# Nanobody substitutions against dihydrodipicolinate reductase

The surface covered by this nanobody was a stretch of beta strands and adjoining loops, mixing hydrophobic side chains with many acidic ones. It belonged to dihydrodipicolinate reductase from Alkalicaulis satelles, possibly a single domain of it. All complexes were modeled, so the structures and binding outcomes are predictions rather than measurements.

Target sequence: MKTVLFGAASALLLAAASFASPAGQVFEVTETNTAYTVSFDAEGGYVIETADGSATGVWTLEEGVLCLTAADTGENRCAPWTDLEVGQSDVTTDWSEDGAAISITRIE

Starting nanobody: EVQLVESGGGLVQAGGSLGLSCSASGLTLSTKATGWYRQAPGKQREFVARIFSNGRIDYADTVKGRFTISRDNAKNTVYLQMNSLKPEDTAVYYCSSRLFSLVYYWGQGTLVTVSS

Here is the predicted structure of the unmutated complex.
Amino acid sequence: MKTVLFGAASALLLAAASFASPAGQVFEVTETNTAYTVSFDAEGGYVIETADGSATGVWTLEEGVLCLTAADTGENRCAPWTDLEVGQSDVTTDWSEDGAAISITRIE
Amino acid sequence: EVQLVESGGGLVQAGGSLGLSCSASGLTLSTKATGWYRQAPGKQREFVARIFSNGRIDYADTVKGRFTISRDNAKNTVYLQMNSLKPEDTAVYYCSSRLFSLVYYWGQGTLVTVSS
Repeated sequence: MKTVLFGAASALLLAAASFASPAGQVFEVTETNTAYTVSFDAEGGYVIETADGSATGVWTLEEGVLCLTAADTGENRCAPWTDLEVGQSDVTTDWSEDGAAISITRIE
Repeated sequence: EVQLVESGGGLVQAGGSLGLSCSASGLTLSTKATGWYRQAPGKQREFVARIFSNGRIDYADTVKGRFTISRDNAKNTVYLQMNSLKPEDTAVYYCSSRLFSLVYYWGQGTLVTVSS
């Protein structure tokens, strides 16, 4: 009697989608003539740092939609999450106040 | 250094009126979304009213028709006129100027107490 094991190397997809989140990532954002950074931790916190101070809050990612909720106001903003590699940039209007295009670059 | 200074808080009877002002230094309010939030004891800050750089105005549903926000660009000052006040309006009122999405400067707050 022999047990035939299939060397089915077929099961290797794809945990990548379950780890495609902002956790541990840092972004540089450029609006008009001003730049700031956004850092995401693995516990669902974010920090935004500007030349004039910082802001904190919580992030969630559900079905490809990133939502940020400000700790001081409880207000939130949601937009589609875009995976970037370190050094990649995207231009979007999803996070701007007035619909102006902003540049988002992943730096870590 | 950015500063926002609120004034005009105090004790008022239900049904009464009170005007708040917020003066700014170190930033120009006409180029920012600036407004008012309030915080009652044990509650999170909640939005009250905002005037955008282009003059558009938003109000929280709970204050629409009773509160009016305005801006005087020459004085770098934002005002909140509060009419028909209710005990539920009792809170510390904070002036806030929004630098970027979800990034806010805050004043020290002014207490409004509405007695029944």

Numbering runs sequentially along each chain, without an antibody scheme. Target residues are labeled as such; all others are the binder's. Each round was made from, and compared with, the working design, meaning the best so far.

## Round 1: arginine 98 to leucine, leucine 102 to phenylalanine

Both positions lay in CDR3, with no assignable contacts because the starting nanobody lacked a reliable placement. The ranking stayed about level. The placement remained uncertain, and neither substitution was kept.

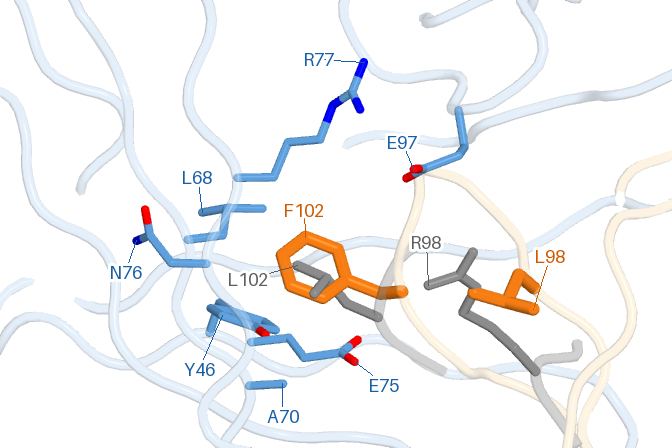
Leu98 and Phe102 with target Tyr46, Leu68 and Glu97; close-ups show old side chains gray, new ones orange and target residues blue. Dashes in these pictures mark polar contacts in a single prediction; the description keeps to bonds found in a majority of the models.

## Round 2: leucine 102 to glutamate, tyrosine 104 to arginine

These CDR3 residues likewise had no known partners. Introducing the charges was expected to hurt, though with neither design reliably docked, contacts could not say why.

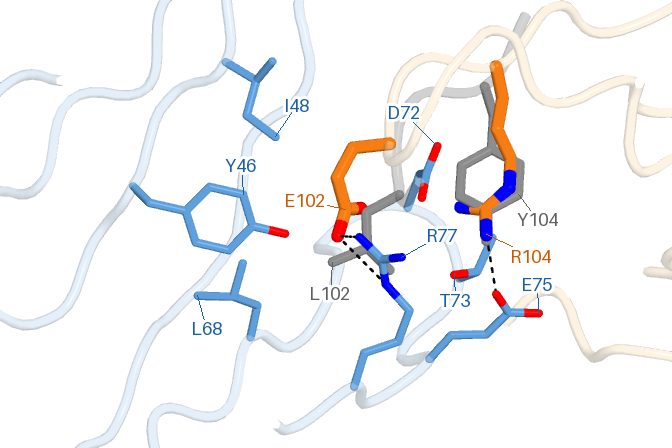
Glu102 and Arg104 with target Leu68, Glu75 and Arg77.

## Round 3: leucine 99 to methionine, phenylalanine 100 to leucine

Two more CDR3 residues without established contacts were exchanged for other hydrophobics. The calculation showed no real preference, and the starting design stayed.

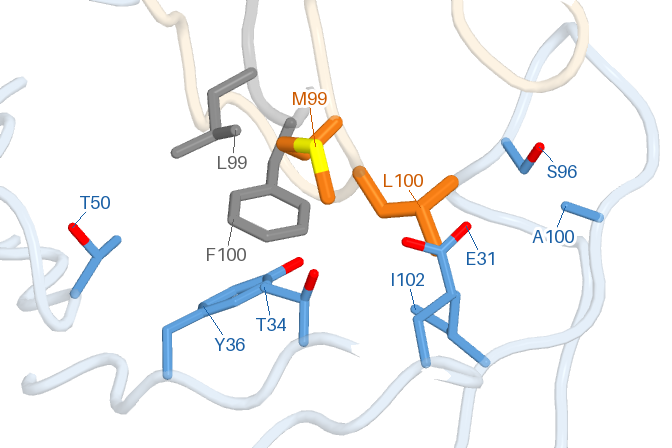
Met99 and Leu100 with target Thr34, Tyr36 and Thr50.

## Round 4: phenylalanine 100 to valine, serine 101 to glutamate

Neither CDR3 residue had a defined partner. This variant was predicted to bind far more tightly and became the working design.

A well-defined complex appeared, with Val100 against target Glu31, Thr34 and Tyr36. Glu101 formed a salt bridge with target Arg77, rested on target Trp95 and Ser96, and hydrogen-bonded to the backbone of target Glu97, despite acidic neighbors. Either substitution, or both, could have settled the loop.

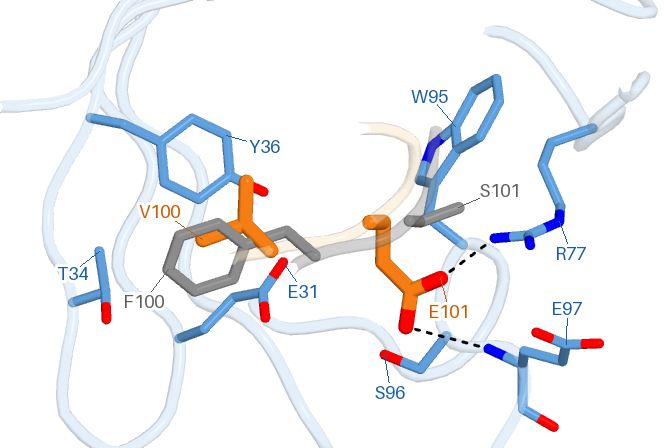
Val100 and Glu101 with target Tyr36, Arg77 and Trp95.

## Round 5: arginine 56 to leucine, leucine 102 to alanine

Arg56 in CDR2 had hydrogen-bonded to the backbone of target Glu97, while Leu102 lay against target Leu68 and Arg77. The pair ranked far lower. No dependable complex remained, possibly because alanine left a hydrophobic patch uncovered, though the arginine was gone too.

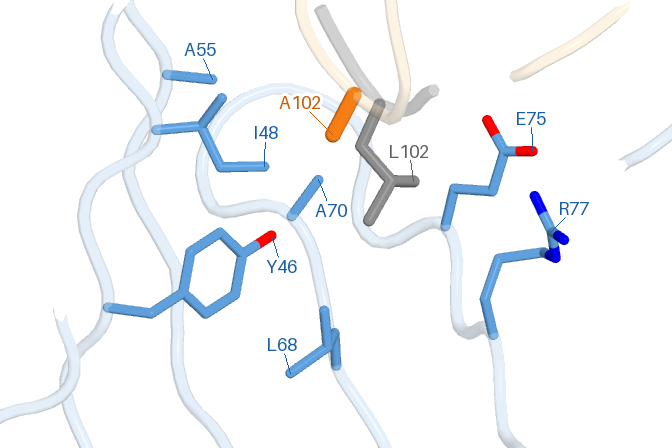
Ala102 with target Tyr46, Leu68 and Arg77.

## Round 6: arginine 56 to serine, leucine 99 to asparagine

Arg56 had supplied that same hydrogen bond, and Leu99 had rested on target Thr50 and Asp52. The calculation strongly disfavored the variant. Its placement became uncertain; polar asparagine may have been a poor replacement for leucine's packing.

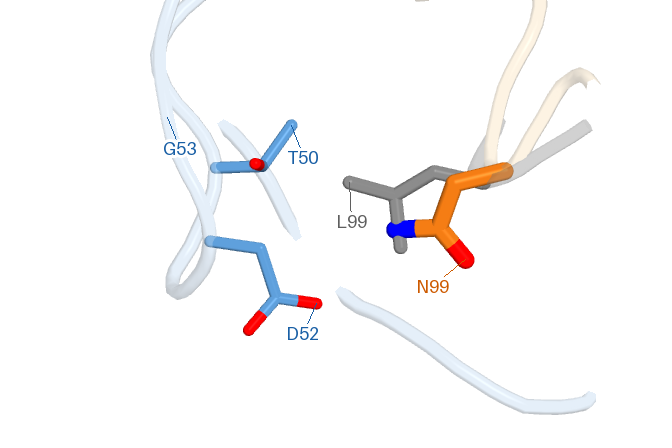
Asn99 with target Thr50, Asp52 and Gly53.

## Round 7: arginine 98 to methionine, leucine 99 to isoleucine

Arg98 had no consistent target partner, whereas Leu99 met target Thr50 and Asp52. Together the substitutions were expected to help, and both were carried forward.

Met98 grazed target Glu97, and Ile99 kept leucine's partners. Val103 gained target Gly53, while Val100 lost target Glu31 and Thr34 and Glu101 lost its backbone bond to target Glu31. The loop seemed to have reseated, but these mixed changes did not clearly explain the gain.

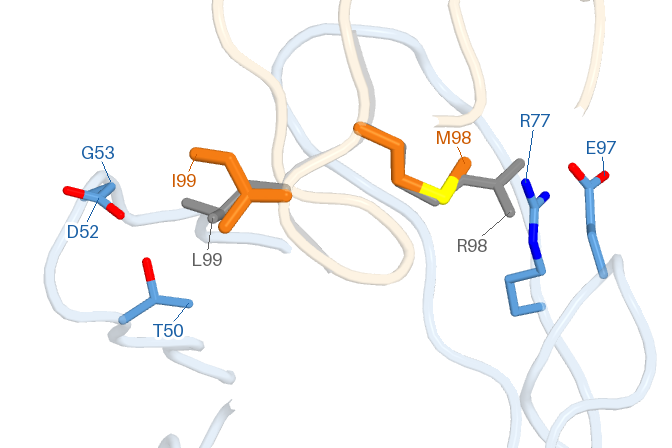
Met98 and Ile99 with target Thr50, Asp52 and Glu97.

## Round 8: arginine 50 to proline, leucine 102 to glycine

Arg50 in CDR2 had formed salt bridges with target Glu75 and Glu97, and Leu102 had covered target Leu68 and Arg77. Predicted binding was much weaker, with no reliable placement. Lost charge pairing, lost packing or a backbone disturbed by proline could each have contributed.

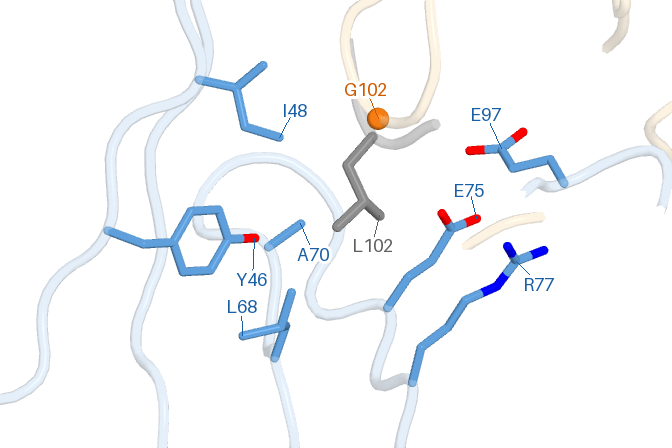
Gly102 with target Tyr46, Leu68 and Arg77.

## Round 9: arginine 56 to isoleucine, valine 103 to leucine

Arg56 had bonded to target Glu97, and CDR3's Val103 had sat on target Ile48, Gly53 and Ser54. This design ranked lower.

Ile56 found no regular partner. Leu103 reached target Thr50 and Ala55 but left target Ile48, perhaps fitting the shallow surface less well. The complex survived without Arg56, suggesting that the accompanying substitutions mattered in rounds 5 and 6.

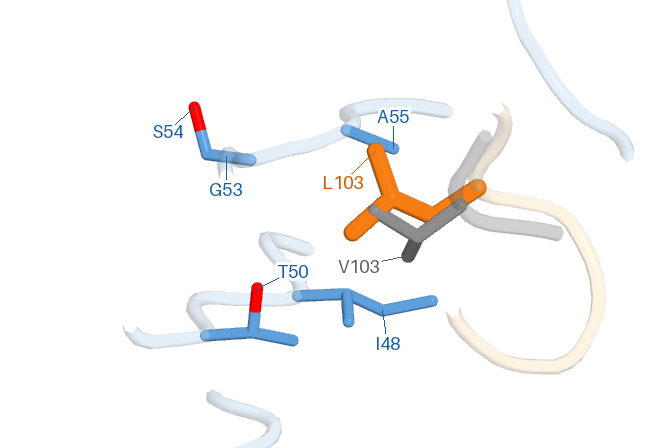
Leu103 with target Ile48, Thr50 and Ala55.

## Round 10: isoleucine 99 to tyrosine, leucine 102 to valine

Ile99 had touched target Thr50 and Asp52, and Leu102 target Leu68 and Arg77. The result was expected to be a far weaker binder and could not be docked with confidence. Tyrosine may have been too bulky, or valine too short.

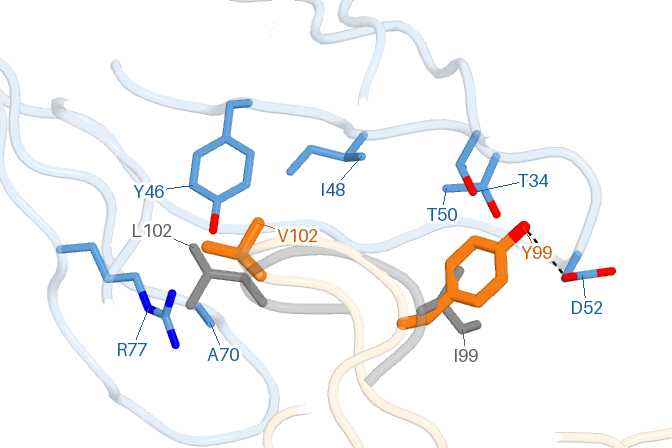
Tyr99 and Val102 with target Tyr46, Thr50 and Asp52.

## Round 11: phenylalanine 52 to isoleucine, tyrosine 104 to threonine

Phe52 in CDR2 had leaned on target Glu97, and Tyr104 had hydrogen-bonded to target Glu75. The combination was heavily disfavored by the calculation.

Ile52 kept its contact, but Thr104 touched target Thr73 instead. Framework Tyr37 and Gln44 also lost hydrogen bonds, to target Glu75 and Ala71 respectively. Those losses probably outweighed new CDR2 interactions with target Glu97 and Asp98.

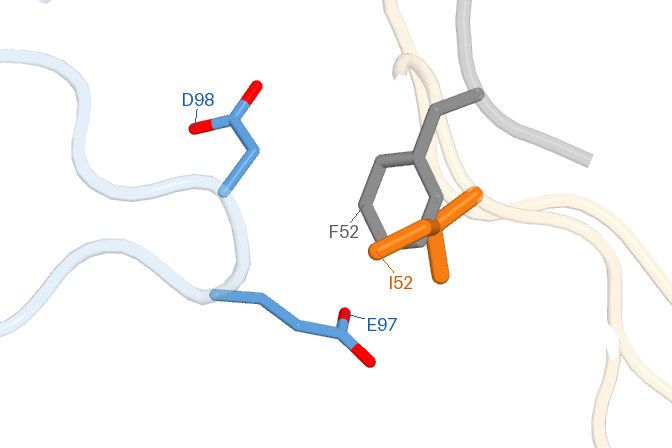
Ile52 with target Glu97 and Asp98.

## Round 12: valine 100 to isoleucine, tyrosine 104 to leucine

Val100 had contacted target Tyr36, and Tyr104 target Glu75. The ranking fell steeply, and the placement became unreliable. Leucine could not supply tyrosine's hydrogen bond, although crowding by isoleucine was also possible.

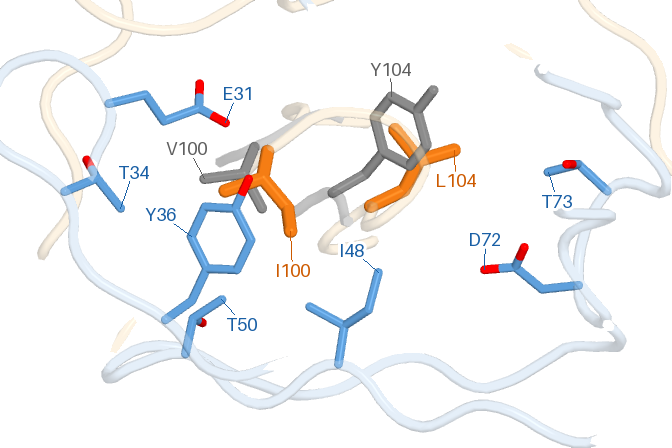
Ile100 and Leu104 with target Tyr36, Ile48 and Thr73.

## Round 13: valine 100 to phenylalanine, glutamate 101 to phenylalanine

Val100 had rested on target Tyr36, while Glu101 linked target Arg77 and the backbone of target Glu97. The two rings were expected to hurt badly.

Phe100 still met target Tyr36, and Phe101 lay on target Leu68 and Trp95. Glutamate's polar links vanished, as did Arg50's salt bridge to target Glu97. Adjacent rings may have been too bulky here.

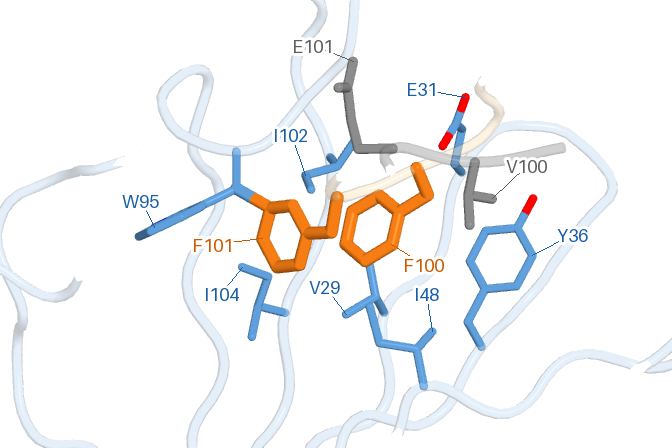
Phe100 and Phe101 with target Tyr36, Ile48 and Trp95.

## Round 14: leucine 102 to valine, tyrosine 105 to aspartate

Leu102 had covered target Leu68 and Arg77; CDR3's Tyr105 had both packed against and hydrogen-bonded to target Asp52. The variant was predicted to bind far more weakly and lost its defined placement. Repulsion between the aspartates was plausible, as was valine's shorter reach.

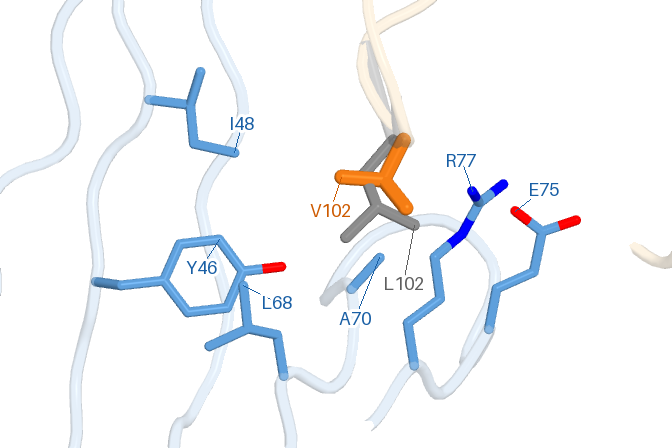
Val102 with target Tyr46, Leu68 and Arg77.

## Round 15: glutamate 101 to isoleucine, leucine 102 to phenylalanine

Glu101 had paired with target Arg77 but sat near the like charge of target Glu97. Leu102 had touched target Leu68 and Arg77. The calculation favored this pair, which entered the working design.

Ile101 lay along target Arg77, and Phe102 spread across target Tyr46, Leu68, Ala70, Glu75 and Asn76. Broader packing and less acidic repulsion probably compensated for the salt bridges lost by Glu101 and Arg50. Phe102 had brought no gain in round 1, so any benefit apparently depended on the surrounding loop.

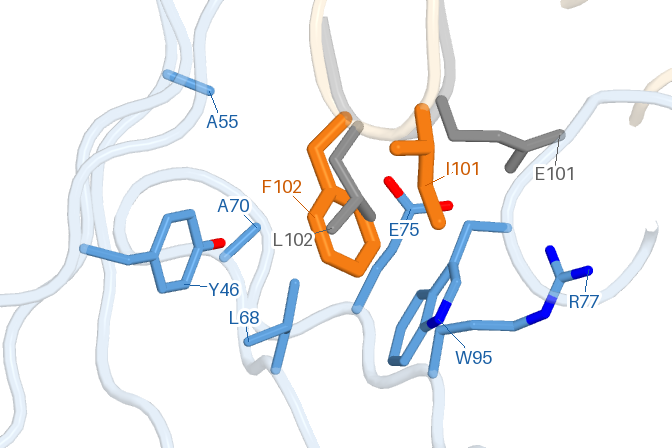
Ile101 and Phe102 with target Tyr46, Leu68 and Arg77.

## Round 16: arginine 50 to glycine, isoleucine 101 to valine

Arg50 had retained its salt bridge to target Glu75, and Ile101 had contacted target Arg77. The variant was expected to be a weaker binder. Val101 kept that contact and added target Ser96, while Gly50 had no lasting partner, making the missing salt bridge the likelier cause.

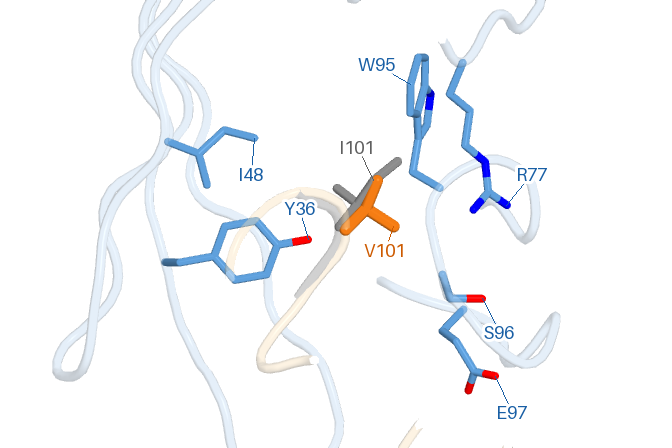
Val101 with target Arg77, Trp95 and Ser96.

## Round 17: phenylalanine 52 to histidine, valine 103 to serine

Phe52 had only brushed target Glu97 and Asp98, whereas Val103 covered target Ile48, Thr50 and Gly53 through Ala55. The design ranked lower. His52 gained a hydrogen bond to target Glu97, but Ser103 merely skimmed target Thr50 and Ala55, so lost packing probably dominated.

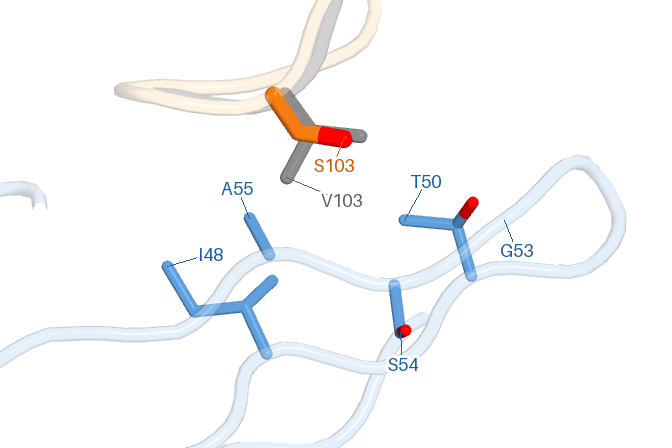
Ser103 with target Ile48, Thr50 and Ala55.

## Round 18: alanine 33 to proline, phenylalanine 52 to tyrosine

Ala33 in CDR1 had hydrogen-bonded through its backbone to target Glu97, and Phe52 had lightly touched target Glu97 and Asp98. Predicted binding was essentially unchanged, and the working design stayed. Both new residues grazed those acids; proline removed the backbone bond at little apparent net cost.

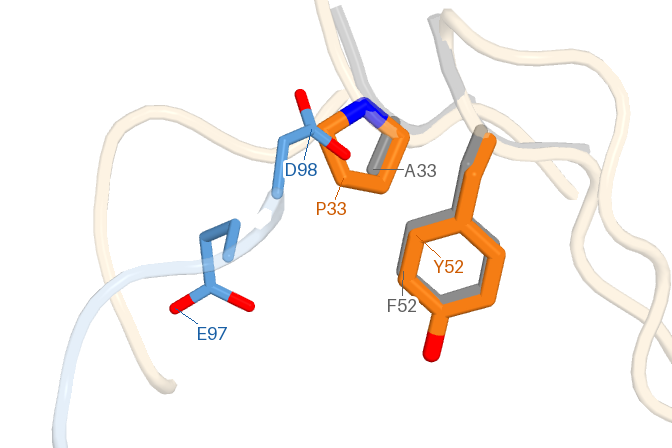
Pro33 and Tyr52 with target Glu97 and Asp98.

## The final design

The round 15 design was best overall, ranking far above the start with a confidently modeled interface. Its substitutions were all in CDR3: Met98, Ile99, Val100, Ile101 and Phe102.

Final nanobody: EVQLVESGGGLVQAGGSLGLSCSASGLTLSTKATGWYRQAPGKQREFVARIFSNGRIDYADTVKGRFTISRDNAKNTVYLQMNSLKPEDTAVYYCSSMIVIFVYYWGQGTLVTVSS

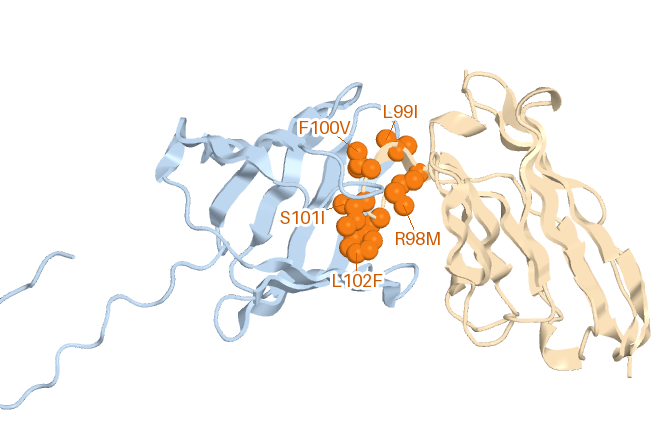
The final complex, with target pale blue, binder pale orange and side chains that differ from the start as orange spheres.

## What this target wants

The predictions favored a hydrophobic CDR3 laid across the strands. Compact, branched side chains suited positions 99, 100, 101 and 103, facing target Thr50, Tyr36, Arg77 and Ile48 respectively. Position 102 favored a large hydrophobic side chain, with phenylalanine covering target Tyr46, Leu68 and Ala70.

Around that core, the models favored partners for the target's acids: Arg50, Tyr37 and Tyr104 for target Glu75, and Tyr105 for target Asp52.

Designs ranked lower when they shrank position 102, made 99 or 103 polar, put rings at both 100 and 101, or replaced Arg50, Arg56, Tyr104 or Tyr105. Since substitutions always came in pairs, these individual preferences remain inferences.